# A nanobody at the surface of a BsuPI domain

Target sequence: MTVAAETDEKAYGPDEDPVLSLVVRNEGTEPCTVNVGTSQMEFVLTRADERVFSSIDCQQSSQDLQRTIAPGGEERATFEWSRKRSVPGCTPVDQDPAAGGYTLTTRLGARSSDPVEFTLQ

Starting nanobody: QVQLVESGGGLVQAGGSLRLSCAASGITSGINEMAWYRQDPGKQRALVARIYVKRGTDYDDSVKGRFTISRDNAKNTVHLQMNSLKPEDTAVYYCNALDILRGADYWGQGTQVTVSS

Co-folded model of the target and the binder:
Amino acid sequence: MTVAAETDEKAYGPDEDPVLSLVVRNEGTEPCTVNVGTSQMEFVLTRADERVFSSIDCQQSSQDLQRTIAPGGEERATFEWSRKRSVPGCTPVDQDPAAGGYTLTTRLGARSSDPVEFTLQ
Amino acid sequence: QVQLVESGGGLVQAGGSLRLSCAASGITSGINEMAWYRQDPGKQRALVARIYVKRGTDYDDSVKGRFTISRDNAKNTVHLQMNSLKPEDTAVYYCNALDILRGADYWGQGTQVTVSS
Repeated sequence: MTVAAETDEKAYGPDEDPVLSLVVRNEGTEPCTVNVGTSQMEFVLTRADERVFSSIDCQQSSQDLQRTIAPGGEERATFEWSRKRSVPGCTPVDQDPAAGGYTLTTRLGARSSDPVEFTLQ
Repeated sequence: QVQLVESGGGLVQAGGSLRLSCAASGITSGINEMAWYRQDPGKQRALVARIYVKRGTDYDDSVKGRFTISRDNAKNTVHLQMNSLKPEDTAVYYCNALDILRGADYWGQGTQVTVSS
């Protein structure tokens, strides 16, 4: 089982919100049952080592979802990021994300993706 | 509160068609994807079709070419057009909406689809 991160574009204009994906792939030869619920997911955005956003910062609840993924199969979760910063505990953040280069990393349970880079204008 | 209400289920002959609808209310932000799942008696819920916020779709292999998921953004409604129905499609069909930011999976109460041979 591997976890990957994807973005729908590599660069986003001022009025475009990034679409972020977490992808779980079964690259093995046997079916694999895994919890792909929101209790296991995290999308993290960083800029120059600074954490800008995490999908779990404002979660009030979460759910489990067991799925069996066939060999060569995948499961996806995707959301559109509103270009708002977040911090643990969900206290409001006044500053909007700056223009520049960003890195997406996704996590499912103990598995993390390789980083994926993109640019905000 | 987000609420999902399914409609359009029923009894249909094999080879027939049904159109399921899911009306979503109370959605204020952050809905990332909507999907249809189905549950065979005694089984776990299985993905049938998914539609993402920016027009991507994903289908289980067993329904490709027969089922089409679509979204009406103006009405916050998702549809599943089911053509060439088979008895194996008999199941309770559930609408699902995912809000990753709130960590919430929203589910409707389900609508029964029965395909007779």

The target is an intracellular proteinase inhibitor BsuPI domain-containing protein from Micrococcaceae. Its site includes a strand running from Glu75 to Glu80, nearby hydrophobic residues such as Met41, Phe43 and Phe53, and a largely polar loop around Gln59 to Gln63. The binder is a 117-residue nanobody with three variable loops, CDR1 to CDR3, numbered sequentially rather than by an antibody scheme.

All structures and binding effects here come from computation, not experiment. Each design is made from, and compared with, the current lead, initially the starting nanobody.

## The binder's three loops

The N32K+D105E variant's predicted affinity for the target decreases. It adds a positive charge to CDR1 and lengthens an acidic side chain in CDR3. Neither it nor the starting nanobody can be placed reliably on the target, so contacts cannot explain the loss.

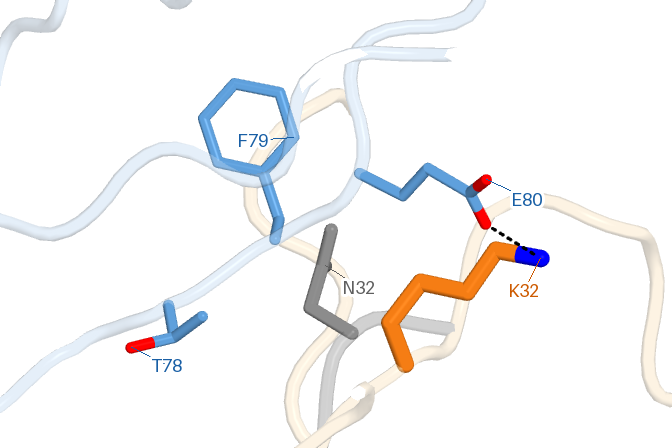
N32K near target Thr78, Phe79 and Glu80, with the old side chain gray, the new one orange and target residues blue. These views use one predicted model apiece and draw its polar contacts as dashes; the discussion ignores those that don't recur across predictions.

As far as predicted binding goes, L101F+G103H is detrimental. Both substitutions put rings into CDR3, and one removes a flexible glycine. The binding pose remains uncertain, and their effects cannot be separated.

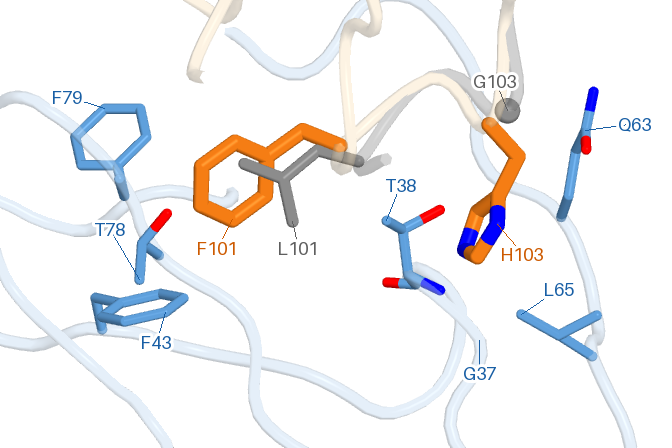
L101F+G103H near target residues including Thr38, Phe43 and Phe79, with the old binder laid onto the new pose.

Here's my read on L98F+L101P: probably a loss in predicted affinity. Phenylalanine adds bulk to CDR3 and proline restricts its backbone, but there is no trustworthy complex to show whether either matters.

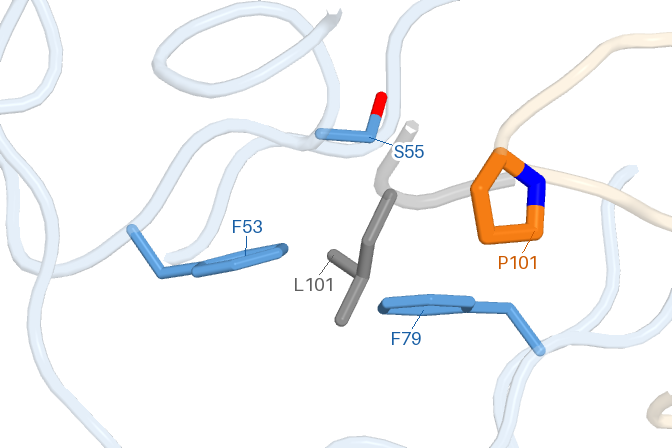
L101P near target Phe53, Ser55 and Phe79.

With V53Y, the binder is expected to bind less strongly. A compact, branched CDR2 side chain becomes a large aromatic one, and no dependable contacts emerge to explain the result.

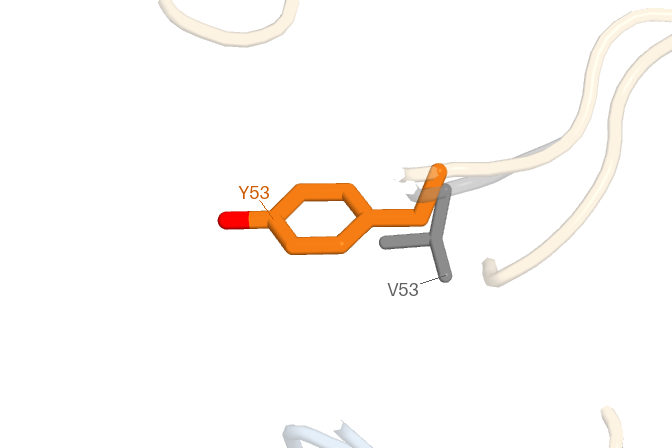
V53Y, with the old binder laid onto the new pose and no target residue close enough to draw.

I'd call N32W a predicted loser for binding. Tryptophan replaces a small CDR1 amide with a broad ring system. Extra size may be unhelpful here, though the unsettled pose leaves that a guess.

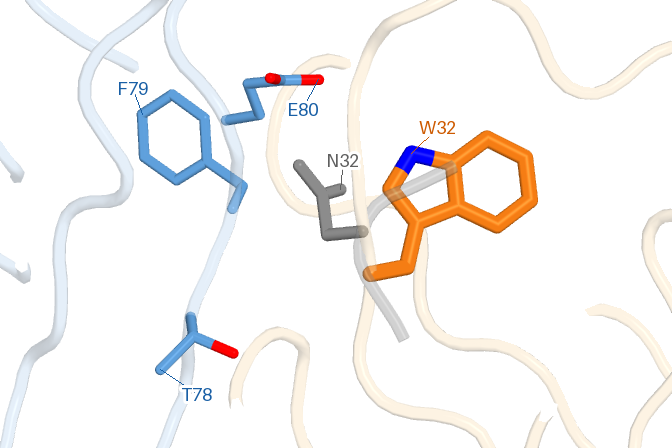
N32W near target Thr78, Phe79 and Glu80.

The K54L+L101G variant's computed affinity decreases. CDR2 loses a positive charge, while CDR3 trades a hydrophobic side chain for backbone freedom. Its placement is again unclear, and the starting nanobody remains the current lead.

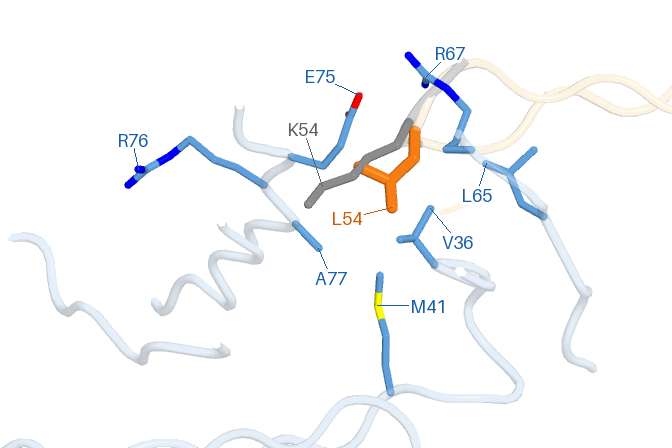
K54L near target residues including Met41, Leu65 and Glu75, with the old binder laid onto the new pose.

## CDR1, CDR3 and the target's strand and loop

For predicted binding, E33Q is beneficial. The binder now has a credible pose, in which its CDR1 Gln33 hydrogen-bonds to the backbone of target Thr78. Glutamine keeps roughly glutamate's shape, but it is neutral and can donate a hydrogen bond. That plausibly suits a target strand carrying acidic Glu75 and Glu80. This design becomes the current lead.

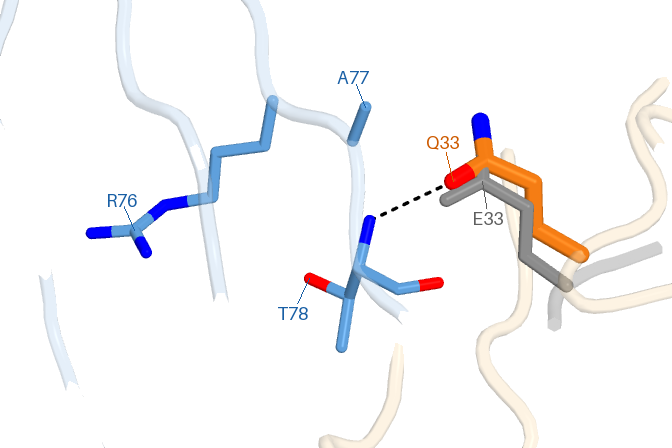
E33Q near target Arg76, Ala77 and Thr78.

My read on R102H+A104Q is a probable gain in modelled affinity. In CDR3, Arg102 made a backbone hydrogen bond to target Ser61, whereas His102 only grazes target Cys58, Gln59 and Ser61. Binder Ala104 scarcely reached target Thr38 and Gln63, but Gln104 hydrogen-bonds to target Ser61 and Gln63.

A longer polar side chain seems suited to this polar loop, although neither substitution is tested alone. Contacts also change elsewhere: binder Asn32 and Tyr52, for example, pick up target Glu80. Both substitutions join E33Q in the current lead.

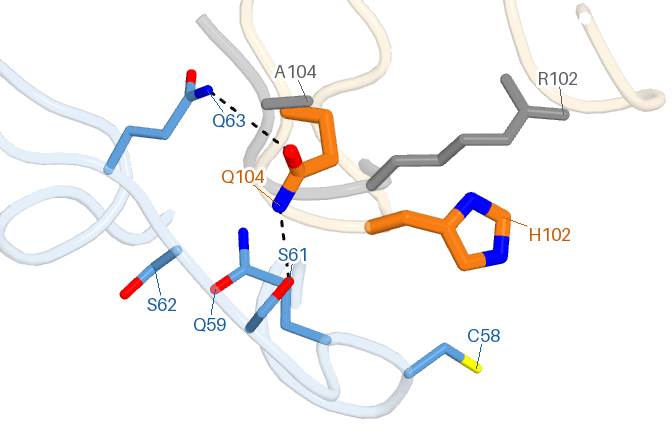
R102H+A104Q beside target Cys58, Gln59, Ser61, Ser62 and Gln63.

## CDR2, CDR3 and the target's acidic and hydrophobic patches

Edited by R55N, the binder is predicted to bind about as strongly. Its CDR2 Arg55 formed salt bridges with target Asp8, Glu9 and Glu16 and lay against target Tyr12, Asp17, Val19 and Glu80. The shorter, neutral Asn55 makes no lasting contact.

Compensation may explain why this costs so little. Although binder Asn32 and Tyr52 also lose contacts, binder Arg50 gains a salt bridge with target Glu75, and binder Val53 settles against target Val19 and Glu80. A well-connected residue need not be essential. The current lead keeps Arg55.

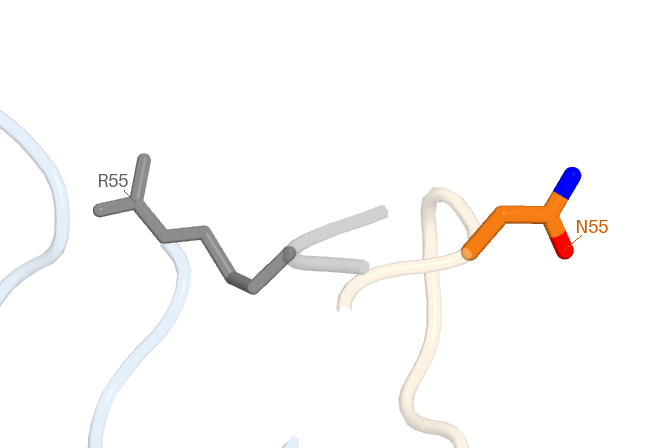
R55N, with the old binder laid onto the new pose and no target residue near enough to show.

I'd call K54D+I100F a heavy loser for predicted binding. Binder Lys54 formed salt bridges with target Asp15 and Asp17, while binder Ile100 nestled against target Met41, Phe43 and Phe79. The variant has no reliable pose. Aspartate may repel the acidic patch and phenylalanine may crowd the hydrophobic one, but this pair cannot tell us which matters more.

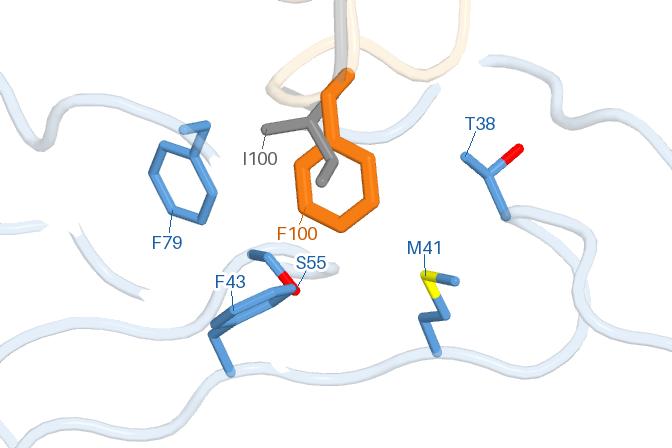
I100F among target Thr38, Met41, Phe43, Ser55 and Phe79.

The I100Y variant's predicted affinity decreases sharply. Besides its hydrophobic packing, binder Ile100 made a backbone hydrogen bond to target Gln59. Tyrosine alone is enough to leave the complex uncertain, suggesting that this patch suits a branched aliphatic side chain better than a large ring.

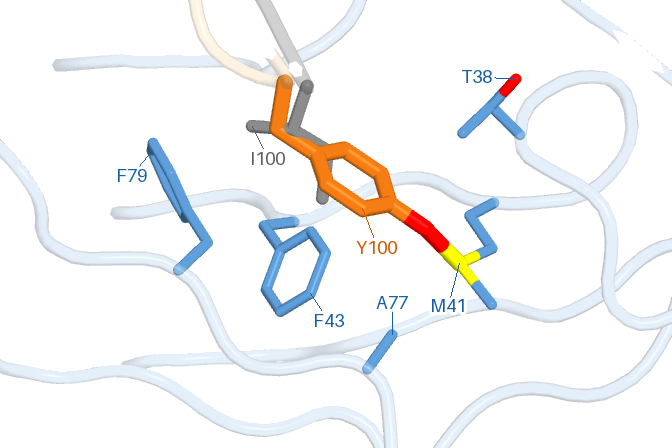
I100Y among target Thr38, Met41, Phe43, Ala77 and Phe79.

As far as modelled binding goes, Y52K is strongly detrimental. Tyr52 in CDR2 rested against target Val19, Thr78 and Glu80, and with lysine the binder has no convincing placement. A positive charge near target Glu80 looks attractive, but a flexible chain probably cannot replace the ring's broad packing surface.

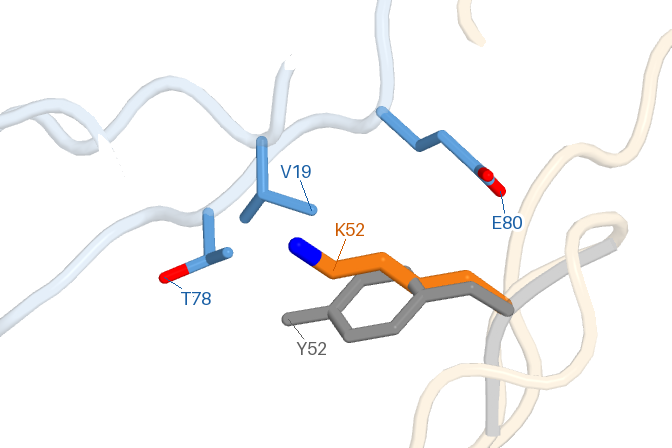
Y52K near target Val19, Thr78 and Glu80, with the variant laid onto the earlier design's pose.

Here's my read on G103A: probably a large loss in computed affinity. Gly103 in CDR3 used its backbone to hydrogen-bond to target Thr38, and adding just a methyl group leaves the pose unresolved. The loop may need glycine's unusual backbone angles, or lack room for a side chain. The current lead is still E33Q+R102H+A104Q.

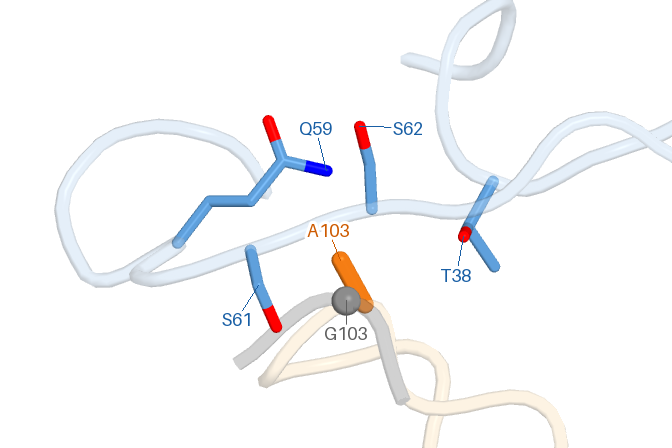
G103A near target Thr38, Gln59, Ser61 and Ser62.

With L101S, the binder is expected to bind far more strongly. Leu101 in CDR3 packed against target Phe53 and Phe79 and shared a backbone hydrogen bond with target Gln59. Ser101 only brushes target Phe53, Ser55, Phe79 and Glu80, so local contacts do not explain the gain.

The pose shifts, however. Binder Gln33 gains a hydrogen bond to the backbone of target Arg76, and the binder's framework residues Tyr37 and Leu47 meet target Leu65 and Arg67, respectively. Binder Asn32 and Gln44 give up some contacts. A small polar residue may let the whole nanobody seat better. The earlier phenylalanine, proline and glycine here came with other substitutions in a different background, so they establish no simple size rule. L101S is carried into the current lead.

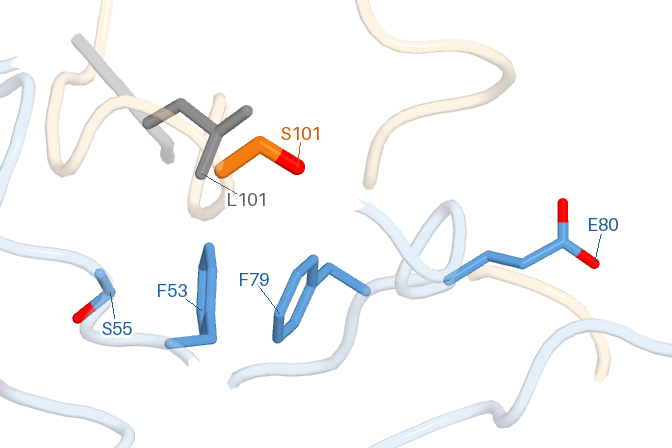
L101S near target Phe53, Ser55, Phe79 and Glu80.

## Around target Arg76 and Ala77

I'd call Y52W+R55Q a big loser for predicted binding. In the shifted pose, binder Tyr52 and Arg55 both lean on target Arg76, despite the arginines' like charges. Trp52 instead lies against target Thr78, which Gln55 hardly reaches. Binder Asn32 gains contact with target Phe79, but binder Gln33 loses its hydrogen bonds to the strand and binder Lys54 leaves target Val19. This disruption apparently outweighs any relief of charge repulsion, though neither substitution can be singled out.

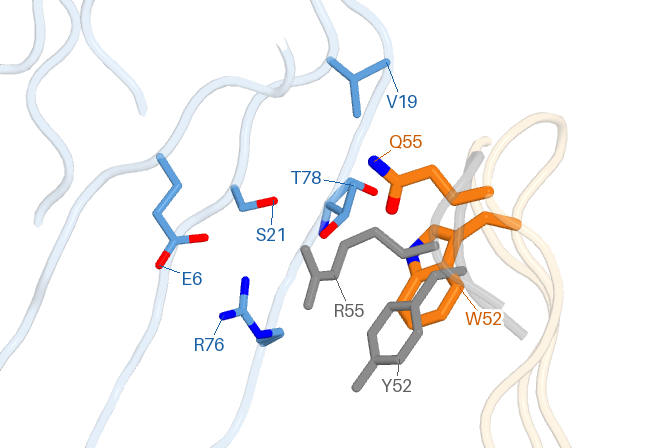
Y52W+R55Q near target Glu6, Val19, Ser21, Arg76 and Thr78.

The R55Y+I100Q variant's modelled affinity falls steeply, and it adopts a different pose. Binder position 55 moves from target Arg76 to target Val87 and Pro88. Binder Ile100 sat against target Phe43, Ala77, Thr78 and Phe79, whereas Gln100 touches target Val44 and hydrogen-bonds to target Arg51 and, through its backbone, Thr105. A polar amide probably suits the original hydrophobic patch poorly, but R55Y may contribute too.

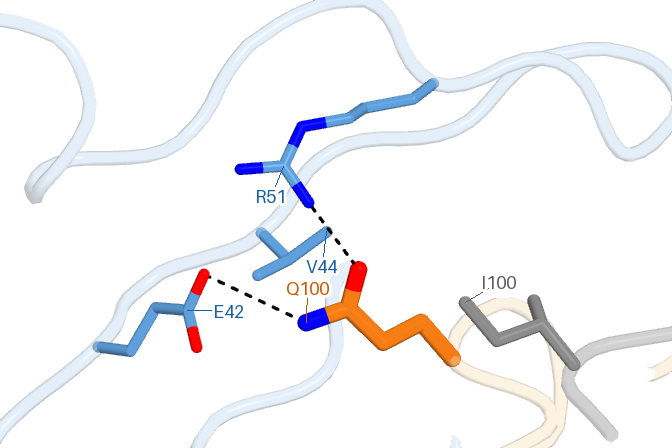
I100Q near target Glu42, Val44 and Arg51, with the old binder laid onto the new pose.

For predicted binding, L98I is severely detrimental. Leu98 in CDR3 rested on target Ala77, while the isoleucine variant cannot be positioned with confidence. The side chains are isomers, so branching closer to the backbone probably disturbs the packing or the loop's shape. The current lead stands.

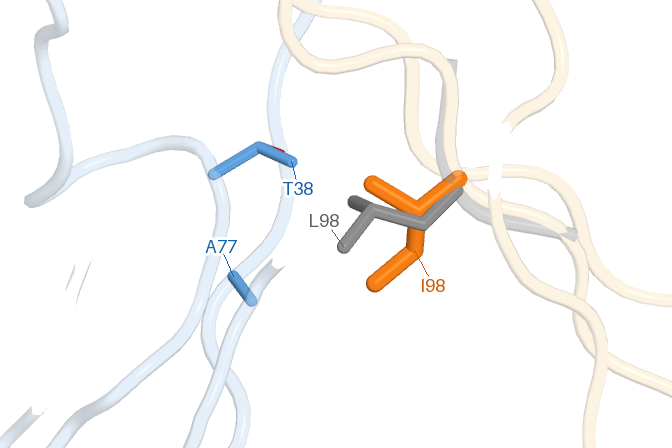
L98I near target Thr38 and Ala77, with the variant laid onto the earlier design's pose.

## The whole interface

The best design overall is E33Q+L101S+R102H+A104Q, which has a confidently modelled interface and is predicted to bind far better than the starting nanobody.

Final sequence: QVQLVESGGGLVQAGGSLRLSCAASGITSGINQMAWYRQDPGKQRALVARIYVKRGTDYDDSVKGRFTISRDNAKNTVHLQMNSLKPEDTAVYYCNALDISHGQDYWGQGTQVTVSS

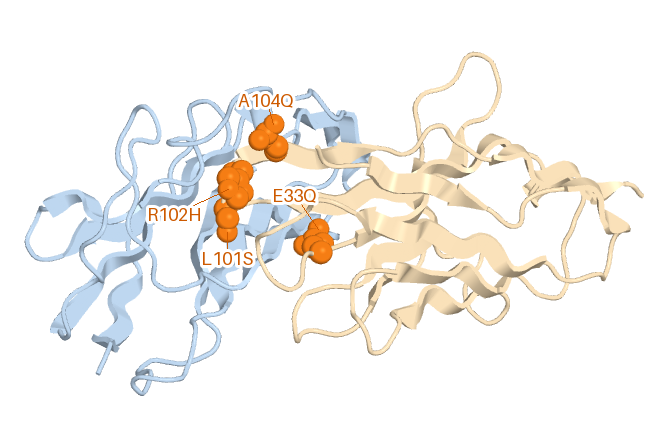
The final complex, with the target pale blue, the binder pale orange and side chains that differ from the start as orange spheres.

The predictions favor a binder that engages the target's Glu75 to Glu80 strand. On the binder, that means a neutral amide at position 33 to bond with the strand's backbone, leucine at 98 against target Ala77, and isoleucine at 100 against target Phe43 and Phe79. In CDR2, Tyr52 supplies packing on target Arg76, while basic Arg50 and Lys54 pair with target Glu75 and Glu80.

In CDR3, they favor small, polar serine at 101 and glycine at 103, whose backbone bonds to target Ser55 and Gln59. Binder Asp105 hydrogen-bonds to target Thr38, and the framework aromatics Tyr37 and Trp107 cover target Leu65. Binder His102 and Gln104 help as a pair before the pose shifts, but have no clear contact role afterward. Likewise, binder position 55 is shown to tolerate asparagine only in the earlier pose.

The predictions argue against giving the binder tyrosine at 100, lysine at 52, alanine at 103 or isoleucine at 98. Paired substitutions also cast doubt on an acid at 54 and on phenylalanine or glutamine at 100. At the closely packed positions, this target appears to want a particular side-chain shape as well as the matching chemistry.